Editing a minibinder against a Leptospira YCII-related protein

The target, a YCII-related domain-containing protein from Leptospira: MMKKYLFLSVGFEKPTQEIMQAWGKWFSSIKDRLADSGGHFAIGREVTRKGTIQLPLDLNSITGYIIVNAENMDQAEEIARNCPIITSLKIFEIMSAKG

The starting binder, an 88-residue miniprotein: SIIYLKKRVLLMYFDKDGNMRTKMFLVDKNATLSEILEIAKKIRGVEDAKVVDIKKEEGYYLVELEDKDGNILPQMVLIYDVKVEEDN

Structure prediction before any mutation:
């Protein structure tokens, strides 16, 4: 039974052609598992009960997302193994409202 | 359901501000690389650029465009076959 996993990339670094090629290689290796090739985040804000915070763009920032199909978390980690991460990659199972 | 054979294209490029962008789109199963690259130019907003280099890697293409000012615009293009289900 396939599930969806949200990958959140952490870290900001000026992109280069070498980085683009590394992403190309990784995407090619996992293309049959891609549900959403994702995107990079631009401006971010955090809305709290006390007000709104401007989110930073640094090595600890969440900077993009990708969604993959996998059987379980262990498989999602395998898909992520060679991802060209900057700081880290956070992986979350997306729970279906109906199962 | 009706299942159609298509090609899926994953396009990665740098926008005018230098940010890396990723786009994914479907084309006809018989689309040529040339046709795909023309669509890619429209998506990234550089319709007048010309293809000046194509390097086939393992599983993807590295493509360079040149705009009217002589700037080199790199991109990565990944193309693969998919089955698309359409509700009838």
């Amino acid at each position: 039974m396939m599930k969806k996993y949200l990958f959140l990339s952490v870290g900001f670094e000026k992109p280069t052609q070498e980085i683009m090629q590394a992403w190309g290689k990784w995407f090619s290796s996992i293309k049959d598992r891609l549900a959403d090739s994702g995107g990079h985040f631009a401006i971010g804000r955090e809305v709290t009960r006390k007000g709104t915070i401007q989110l930073p763009l640094d090595l600890n920032s969440i900077t993009g997302y990708i969604i993959v199909n996998a059987e379980n978390m262990d498989q999602a980690e395998e898909i992520a193994r060679n991802c060209p991460i900057i700081t880290s990659l956070k992986i979350f199972e997306i729970m279906s409202a109906k199962g | 359901s009706i299942i159609y054979l298509k090609k899926r294209v994953l396009l990665m490029y740098f926008d005018k501000d230098g940010n890396m962008r990723t786009k994914m789109f479907l084309v006809d199963k018989n689309a040529t690389l040339s046709e795909i690259l023309e669509i890619a130019k429209k998506i990234r907003g550089v319709e007048d650029a010309k293809v000046v280099d194509i390097k086939k890697e393992e599983g993807y293409y590295l493509v360079e465009l040149e705009d009217k000012d002589g700037n080199i615009l790199p991109q990565m293009v990944l193309i693969y076959d998919v089955k698309v289900e359409e509700d009838n």

On the target, the site combines a helical surface, including M20, Q21, W23, G24, K25, F27, S28 and K31, with loop residues such as F12, P15, S37, G38, H40 and L57. The binder meets it mainly with side chains from its strands. All structures and binding outcomes here are computed, and none is measured. Each design is compared with its parent, the best design up to that point. Both chains have an M20, so it matters which is meant.

Would L78Y help or hurt the interaction with the target? It is predicted to hurt badly. Binder L78, on strand 5, lies against target F27, S28 and K31. With tyrosine there, no reliable bound arrangement emerges. A rigid ring with a hydroxyl may be too much for a space that leucine fits. The edit is dropped.

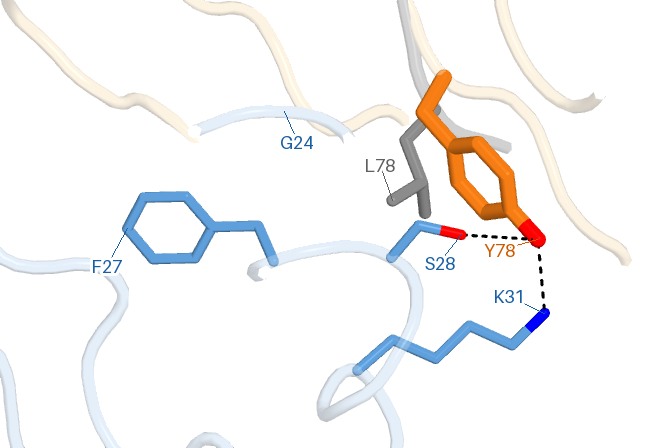
L78Y beside target G24, F27, S28 and K31, with the old side chain gray, the new one orange and target residues blue. Dashes in these pictures mark polar contacts in a single prediction; the discussion ignores those that don't recur across predictions.

Is M12Y affinity-enhancing, affinity-reducing or neutral? It is predicted to be strongly affinity-reducing. Binder M12, on strand 1, rests on the hydrophobic target residues M20, W23 and F27, whereas the tyrosine design cannot be placed with confidence. Methionine can bend around neighboring rings in a way that tyrosine probably cannot. The parent stays.

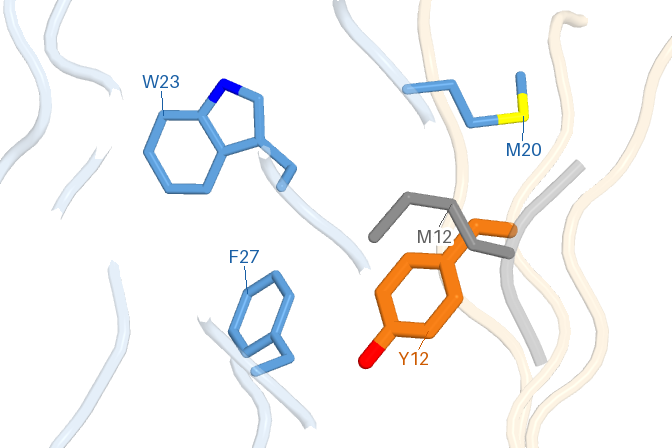
M12Y with target M20, W23 and F27.

Is binding diminished by Y60F? No, it is predicted to be enhanced. Binder Y60, in a loop, lies on target Q21, G24 and K25 and hydrogen-bonds to Q21. Phenylalanine keeps the packing and gives up the bond. Binder E57 now bonds to target Q21, and binder T22 to the backbone of target S37 and G38, although binder M12 and F14 lose some packing. The ring seems to be the useful part of this residue. Y60F is carried forward.

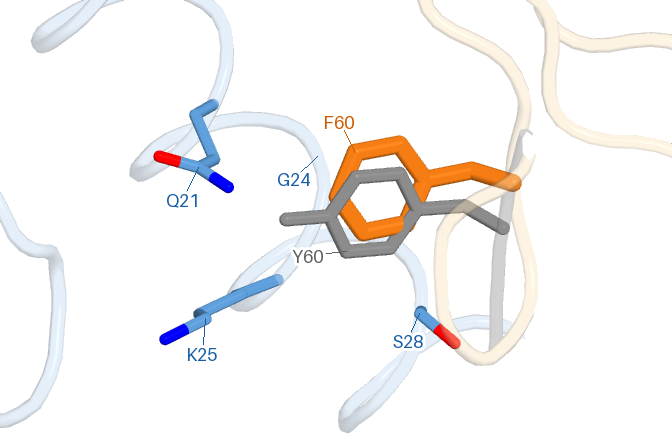
Y60F with target Q21, G24, K25 and S28.

Is there reason to worry about R21Q together with L78F? Yes, binding is predicted to worsen sharply, and no dependable bound structure is found. Binder R21, on strand 2, has no consistent contact to lose, while L78 sits on target F27, S28 and K31. The edits are not separated, but the resemblance to L78Y suggests that a ring fits poorly at 78, with or without a hydroxyl. Neither is kept.

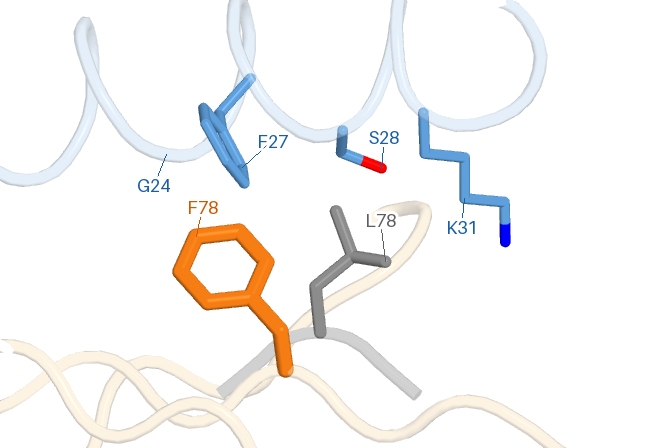
L78F with target G24, F27, S28 and K31.

Which direction does binding move with M20W? Steeply downward, in the prediction. In the parent, binder M20 on strand 2 leans on target W23. Tryptophan instead meets target P15, M20 and H40, and nearby binder T22 loses its contact with target F27 and its bonds to the backbone of S37 and G38. The bulky indole may push the strand away from that loop. Methionine stays.

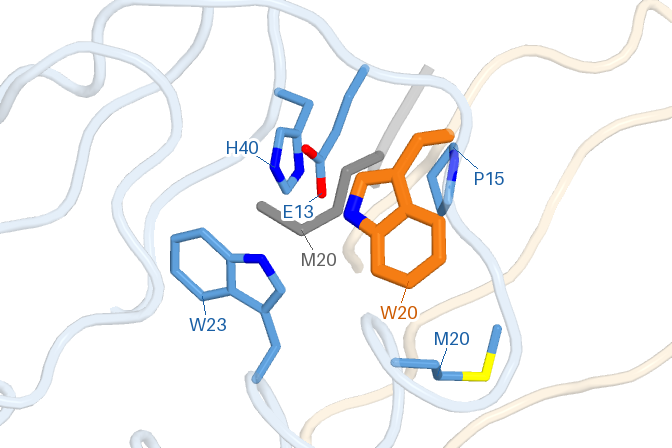
Binder M20W with target E13, P15, M20, W23 and H40.

Does pairing M76F with L78S sacrifice binding strength? Yes, predicted strength falls. On strand 5, binder M76 covers target M20, G24 and F27, but phenylalanine reaches only G24 and K25. Serine at 78 trades leucine's packing for a hydrogen bond to target S28. The binder shifts, and its T22 loses the bonds to the target backbone. The new polar contact apparently cannot repay these losses, though the blame cannot be divided. Both edits are dropped.

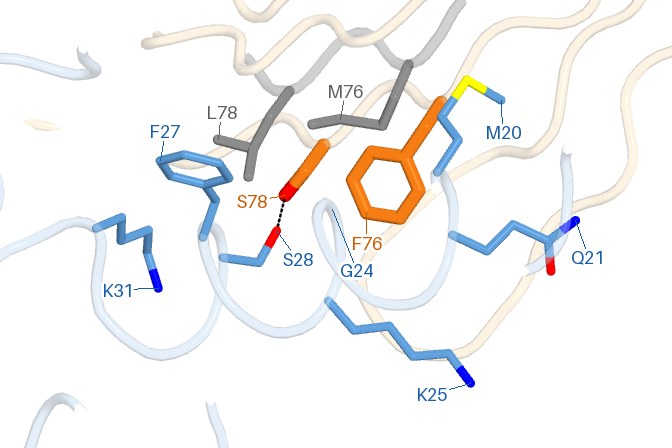
M76F and L78S with target M20, Q21, G24, K25, F27, S28 and K31.

Would F14V with N19Y help or hurt? Neither, really, as predicted binding changes little. Binder F14, on strand 1, touches target P15 and M20, and the smaller valine keeps only P15. On strand 2, binder N19 touches target H40, while tyrosine extends to F12, A42 and L57. Binder Y80 also loses its bond to the backbone of target K31. A gain at 19 may offset a loss at 14. The parent is retained.

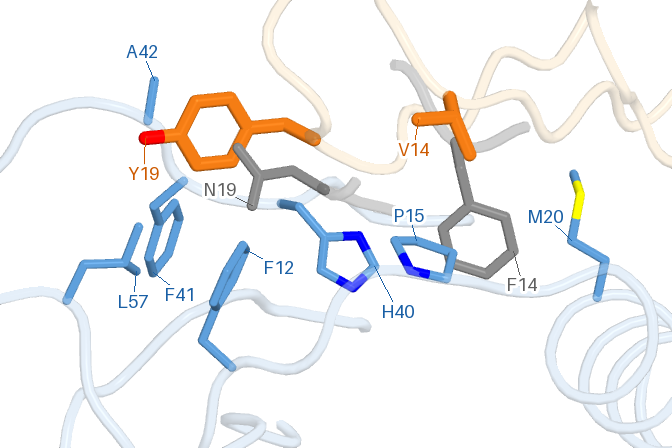
F14V and N19Y with target F12, P15, M20, H40, F41, A42 and L57.

Should G59L plus Q75I be classed as affinity-enhancing, affinity-reducing or neutral? The prediction is about neutral. Binder G59, in a loop, only grazes target S28. Leucine there rests on S28 and K31, but binder L78 loses K31, so one contact may simply replace another. Position 75, on strand 5, hardly reaches target M20 as either glutamine or isoleucine. Neither edit is adopted.

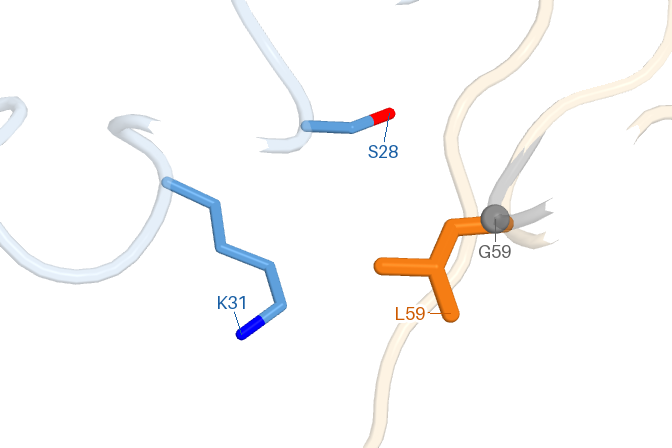
G59L with target S28 and K31.

Does Y13W diminish binding? No, the modelled binding improves. Binder position 13, on strand 1, only brushes target M20 with either ring, so its own contacts do not explain the gain. Elsewhere, binder T22 adds a hydrogen bond to target S37, which might reflect a small adjustment of the sheet. Y13W joins Y60F in the parent.

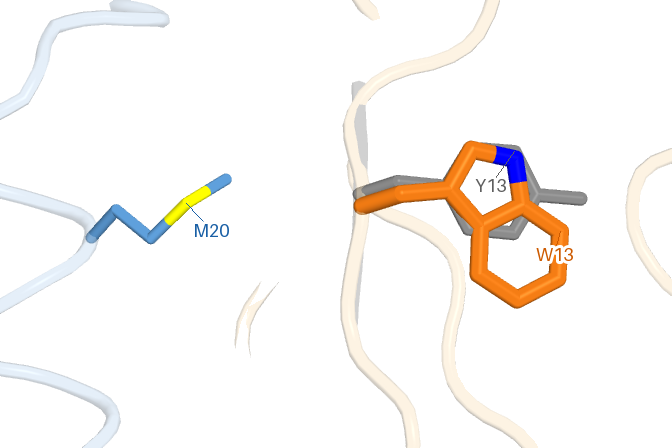
Y13W with target M20.

Should N30D be a worry? No, it is predicted to leave binding about where it was. This binder loop position has no lasting target contact as asparagine or aspartate, so the added negative charge has no evident partner. Binder F14 picks up target E13 and binder T22 loses its new bond to target S37, with little net effect. The edit is not kept.

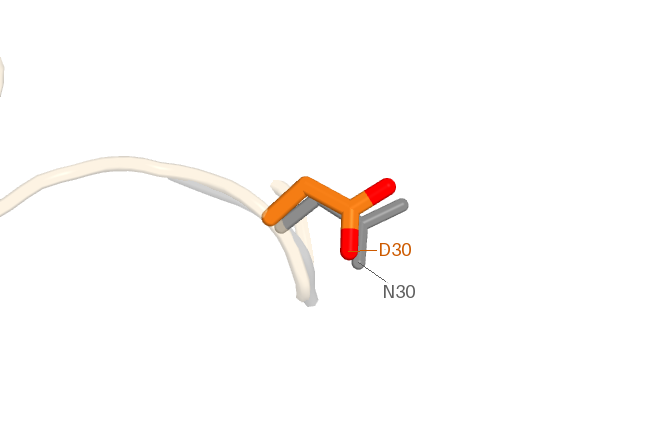
N30D, with no target residue close enough to be drawn.

Which way does binding move with L10M and L78V? Downward, according to the prediction. On strand 1, methionine at binder position 10 touches target F27 and S37 just as leucine does. Valine at 78 holds on to target S28 but falls short of F27 and K31. That lost reach is the likelier cause, although the edits are not tested apart. Both leucines remain.

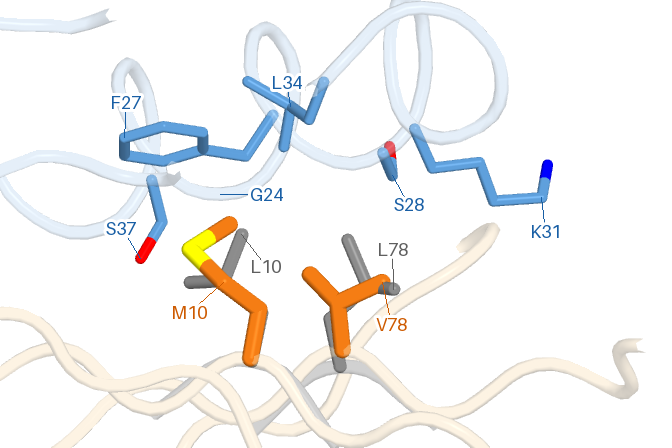
L78V and L10M with target G24, F27, S28, K31, L34 and S37.

Do L10Y and F14I together sacrifice binding strength? Yes, a large loss is predicted. Tyrosine at binder position 10 still meets target F27 and S37, and isoleucine at 14 keeps target P15 and M20 while adding T16. The losses appear on strand 2, where binder N19 leaves target H40, and binder T22 loses target F27 and its bond to the S37 backbone. Reshaping strand 1 may unsettle its neighbor, but neither edit can be singled out. Both are discarded.

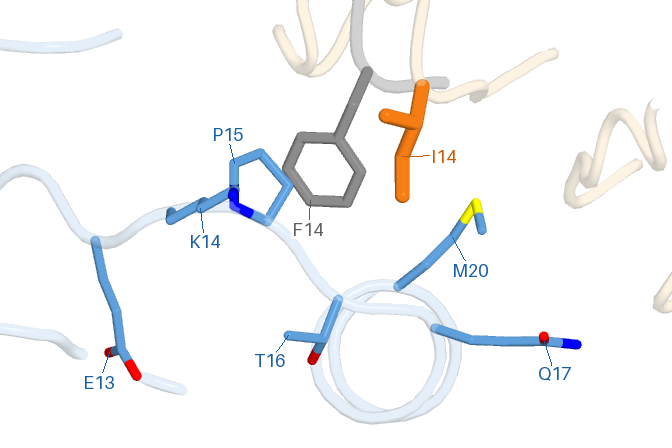
F14I with target E13, K14, P15, T16, Q17 and M20.

Would N19H with K56E help or hurt? The pair is predicted to help. Binder N19 touches only target H40, whereas histidine also reaches F12 and L57. Next door, binder M20 now packs against target H40 and makes backbone hydrogen bonds with it, though binder T22 loses target F27. Position 56, on binder strand 3, has no regular contact with either charge. A small polar ring seating strand 2 against the target loop is a plausible explanation, but a role for the charge reversal cannot be excluded. Both edits are carried forward.

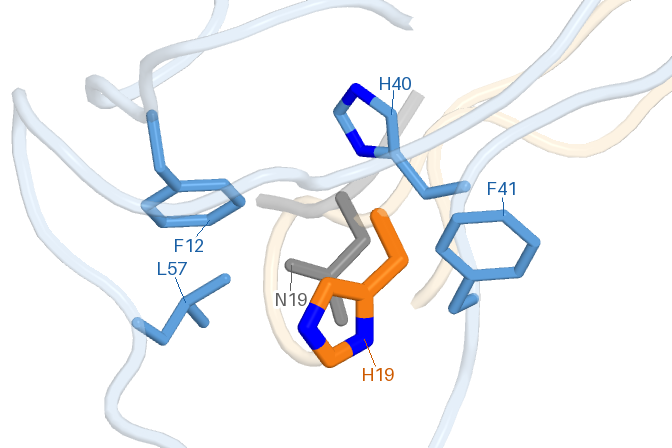
N19H with target F12, H40, F41 and L57.

Is F14L with H19L affinity-enhancing, affinity-reducing or neutral? It is markedly affinity-reducing in the prediction. Leucine at binder position 14 keeps target P15 and M20. Leucine at 19 gives up target F12, H40 and L57 for A42, and the backbone-to-backbone bond between binder M20 and target H40 disappears. This hints that hydrophobicity alone is not enough at 19, although F14L may contribute. The parent stands.

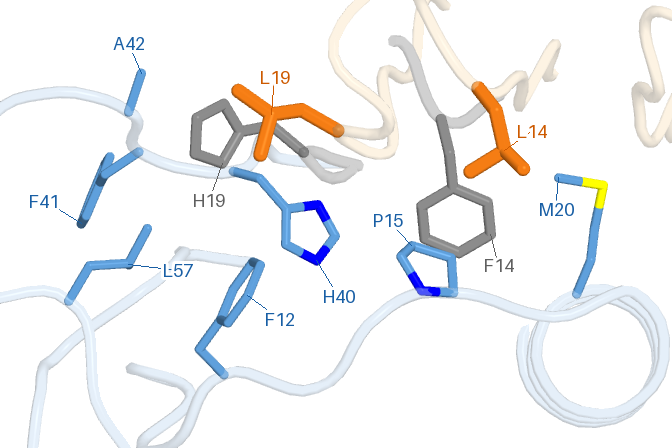
H19L and F14L with target F12, P15, M20, H40, F41, A42 and L57.

Is binding diminished by M76F alone? Yes, it is predicted to be. Binder M76 spreads over target M20, G24 and F27, but phenylalanine merely skims M20. Binder M12 and P74 also lose target M20, and new contacts with target F27 and S28 do not compensate. A flexible chain probably follows this helix surface better than a flat ring, which also fits the earlier pairing with L78S. M76 stays.

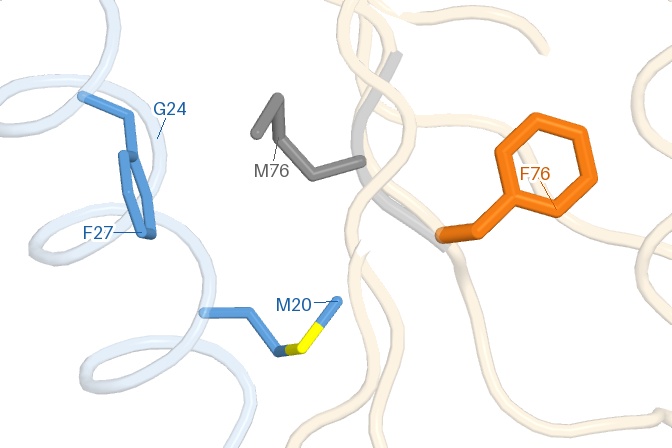
M76F with target M20, G24 and F27.

Is M20F cause for concern? Yes, binding is expected to worsen. Phenylalanine keeps binder M20's contacts with target W23 and H40, backbone bonds included, and adds F27. However, binder M12 moves off target M20 and W23 onto F27, and binder E57 loses its bond to target Q21. As with tryptophan, a ring here seems to disturb the residues around it. The edit is dropped.

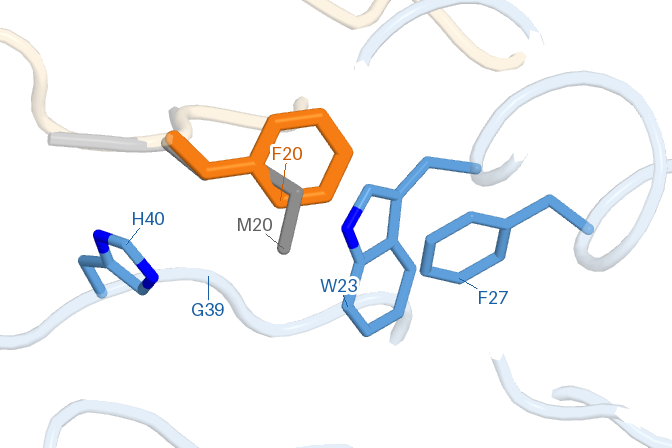
Binder M20F with target W23, F27, G39 and H40.

In which direction does L62V move binding? Almost nowhere, as the prediction stays roughly flat. Binder L62, on strand 4, rests against target M20 and Q21, which the shorter valine scarcely reaches. Since loosening this contact costs so little, it probably carries little of the interface. The parent keeps leucine.

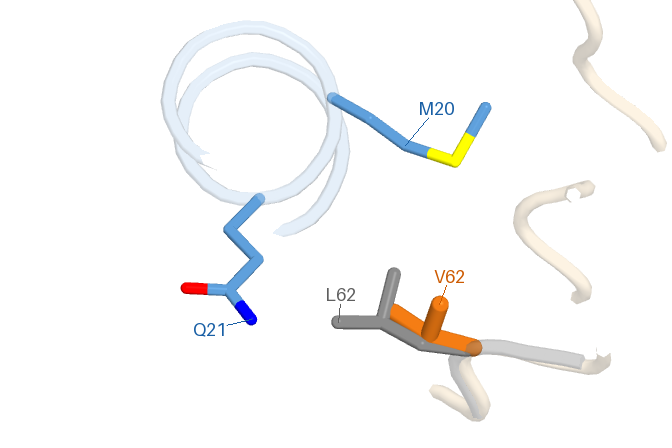
L62V with target M20 and Q21.

Does F14A sacrifice binding strength? Yes, and the predicted loss is large. Alanine still touches target P15 but loses target M20. Strand 2 rearranges too: binder H19 leaves target F12, binder M20 leaves target W23, and binder T22 stops packing on target G38. The phenyl ring probably both covers the target and supports its binder neighbors, which a methyl group cannot do. F14 is retained.

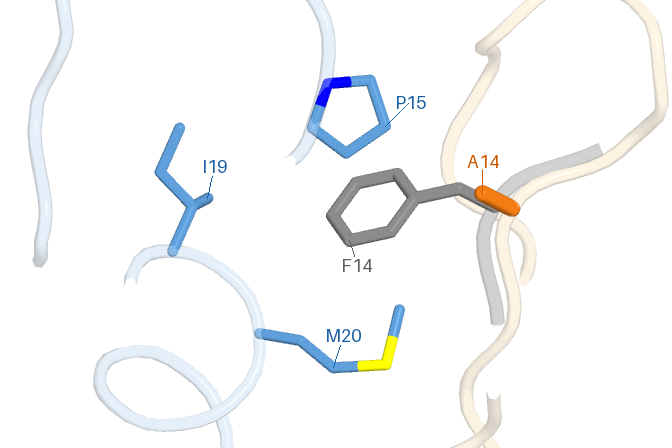
F14A with target P15, I19 and M20.

Would M12Q with Q75N help or hurt? The prediction is that they hurt. Glutamine at binder position 12 leaves target M20 and W23, touching F27 and hydrogen-bonding to the backbone of G24 instead. Position 75 stays marginal, grazing target Q17 in place of M20. Binder E57, L62 and M76 also lose contacts along the helix. A polar amide in a hydrophobic patch is the likelier problem, though it is not isolated. Neither edit is kept.

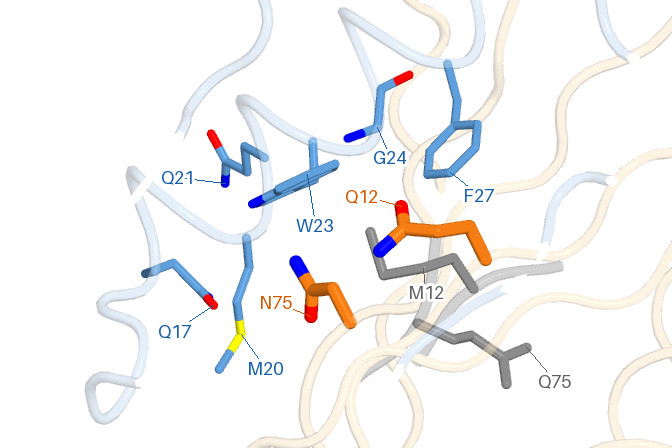
M12Q and Q75N with target Q17, M20, Q21, W23, G24 and F27.

The best design overall carries Y13W, N19H, K56E and Y60F. It is predicted to bind far better than the starting design, with a confidently modelled interface.

Its sequence is: SIIYLKKRVLLMWFDKDGHMRTKMFLVDKNATLSEILEIAKKIRGVEDAKVVDIKEEEGFYLVELEDKDGNILPQMVLIYDVKVEEDN

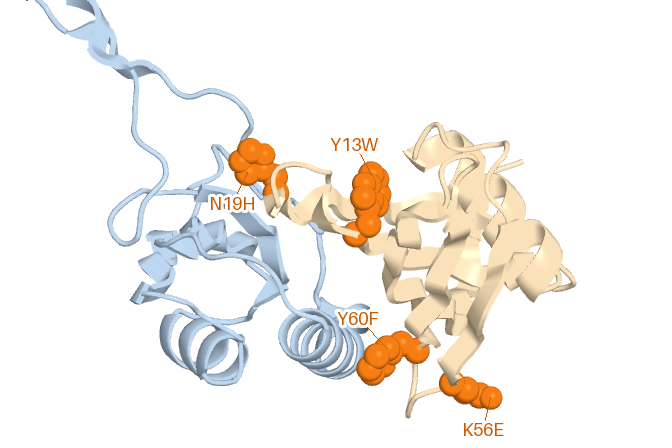
The whole final complex, with the target pale blue, the binder pale orange and the side chains that differ from the start as orange spheres.

Against the target's helical surface, the predictions favor nonpolar side chains of closely matched shape. Flexible methionines at binder positions 12 and 76 cover target M20, W23, G24 and F27, and leucine at 78 spans target F27, S28 and K31. Phenylalanine is favored at 14, over target P15 and M20, and is preferred to tyrosine at 60, over target G24 and K25.

Along the target's loops, they favor a well-seated strand 2. Histidine at binder position 19, gained together with E56, meets target F12, H40 and L57. Binder M20 bonds through its backbone to target H40, and binder T22 bonds to target S37 and G38. Tryptophan at binder position 13 is also favored, for reasons its contacts leave unclear, while positions 30, 59, 62 and 75 appear tolerant.

The predictions argue against the aromatic replacements tried at binder positions 12, 20, 76 and 78, and against cutting 14 down to alanine. With less certainty, because those edits come in pairs, they also disfavor shorter side chains at 78, leucine at 19, and exchanging hydrophobic packing for a hydrogen bond at 12 or 78.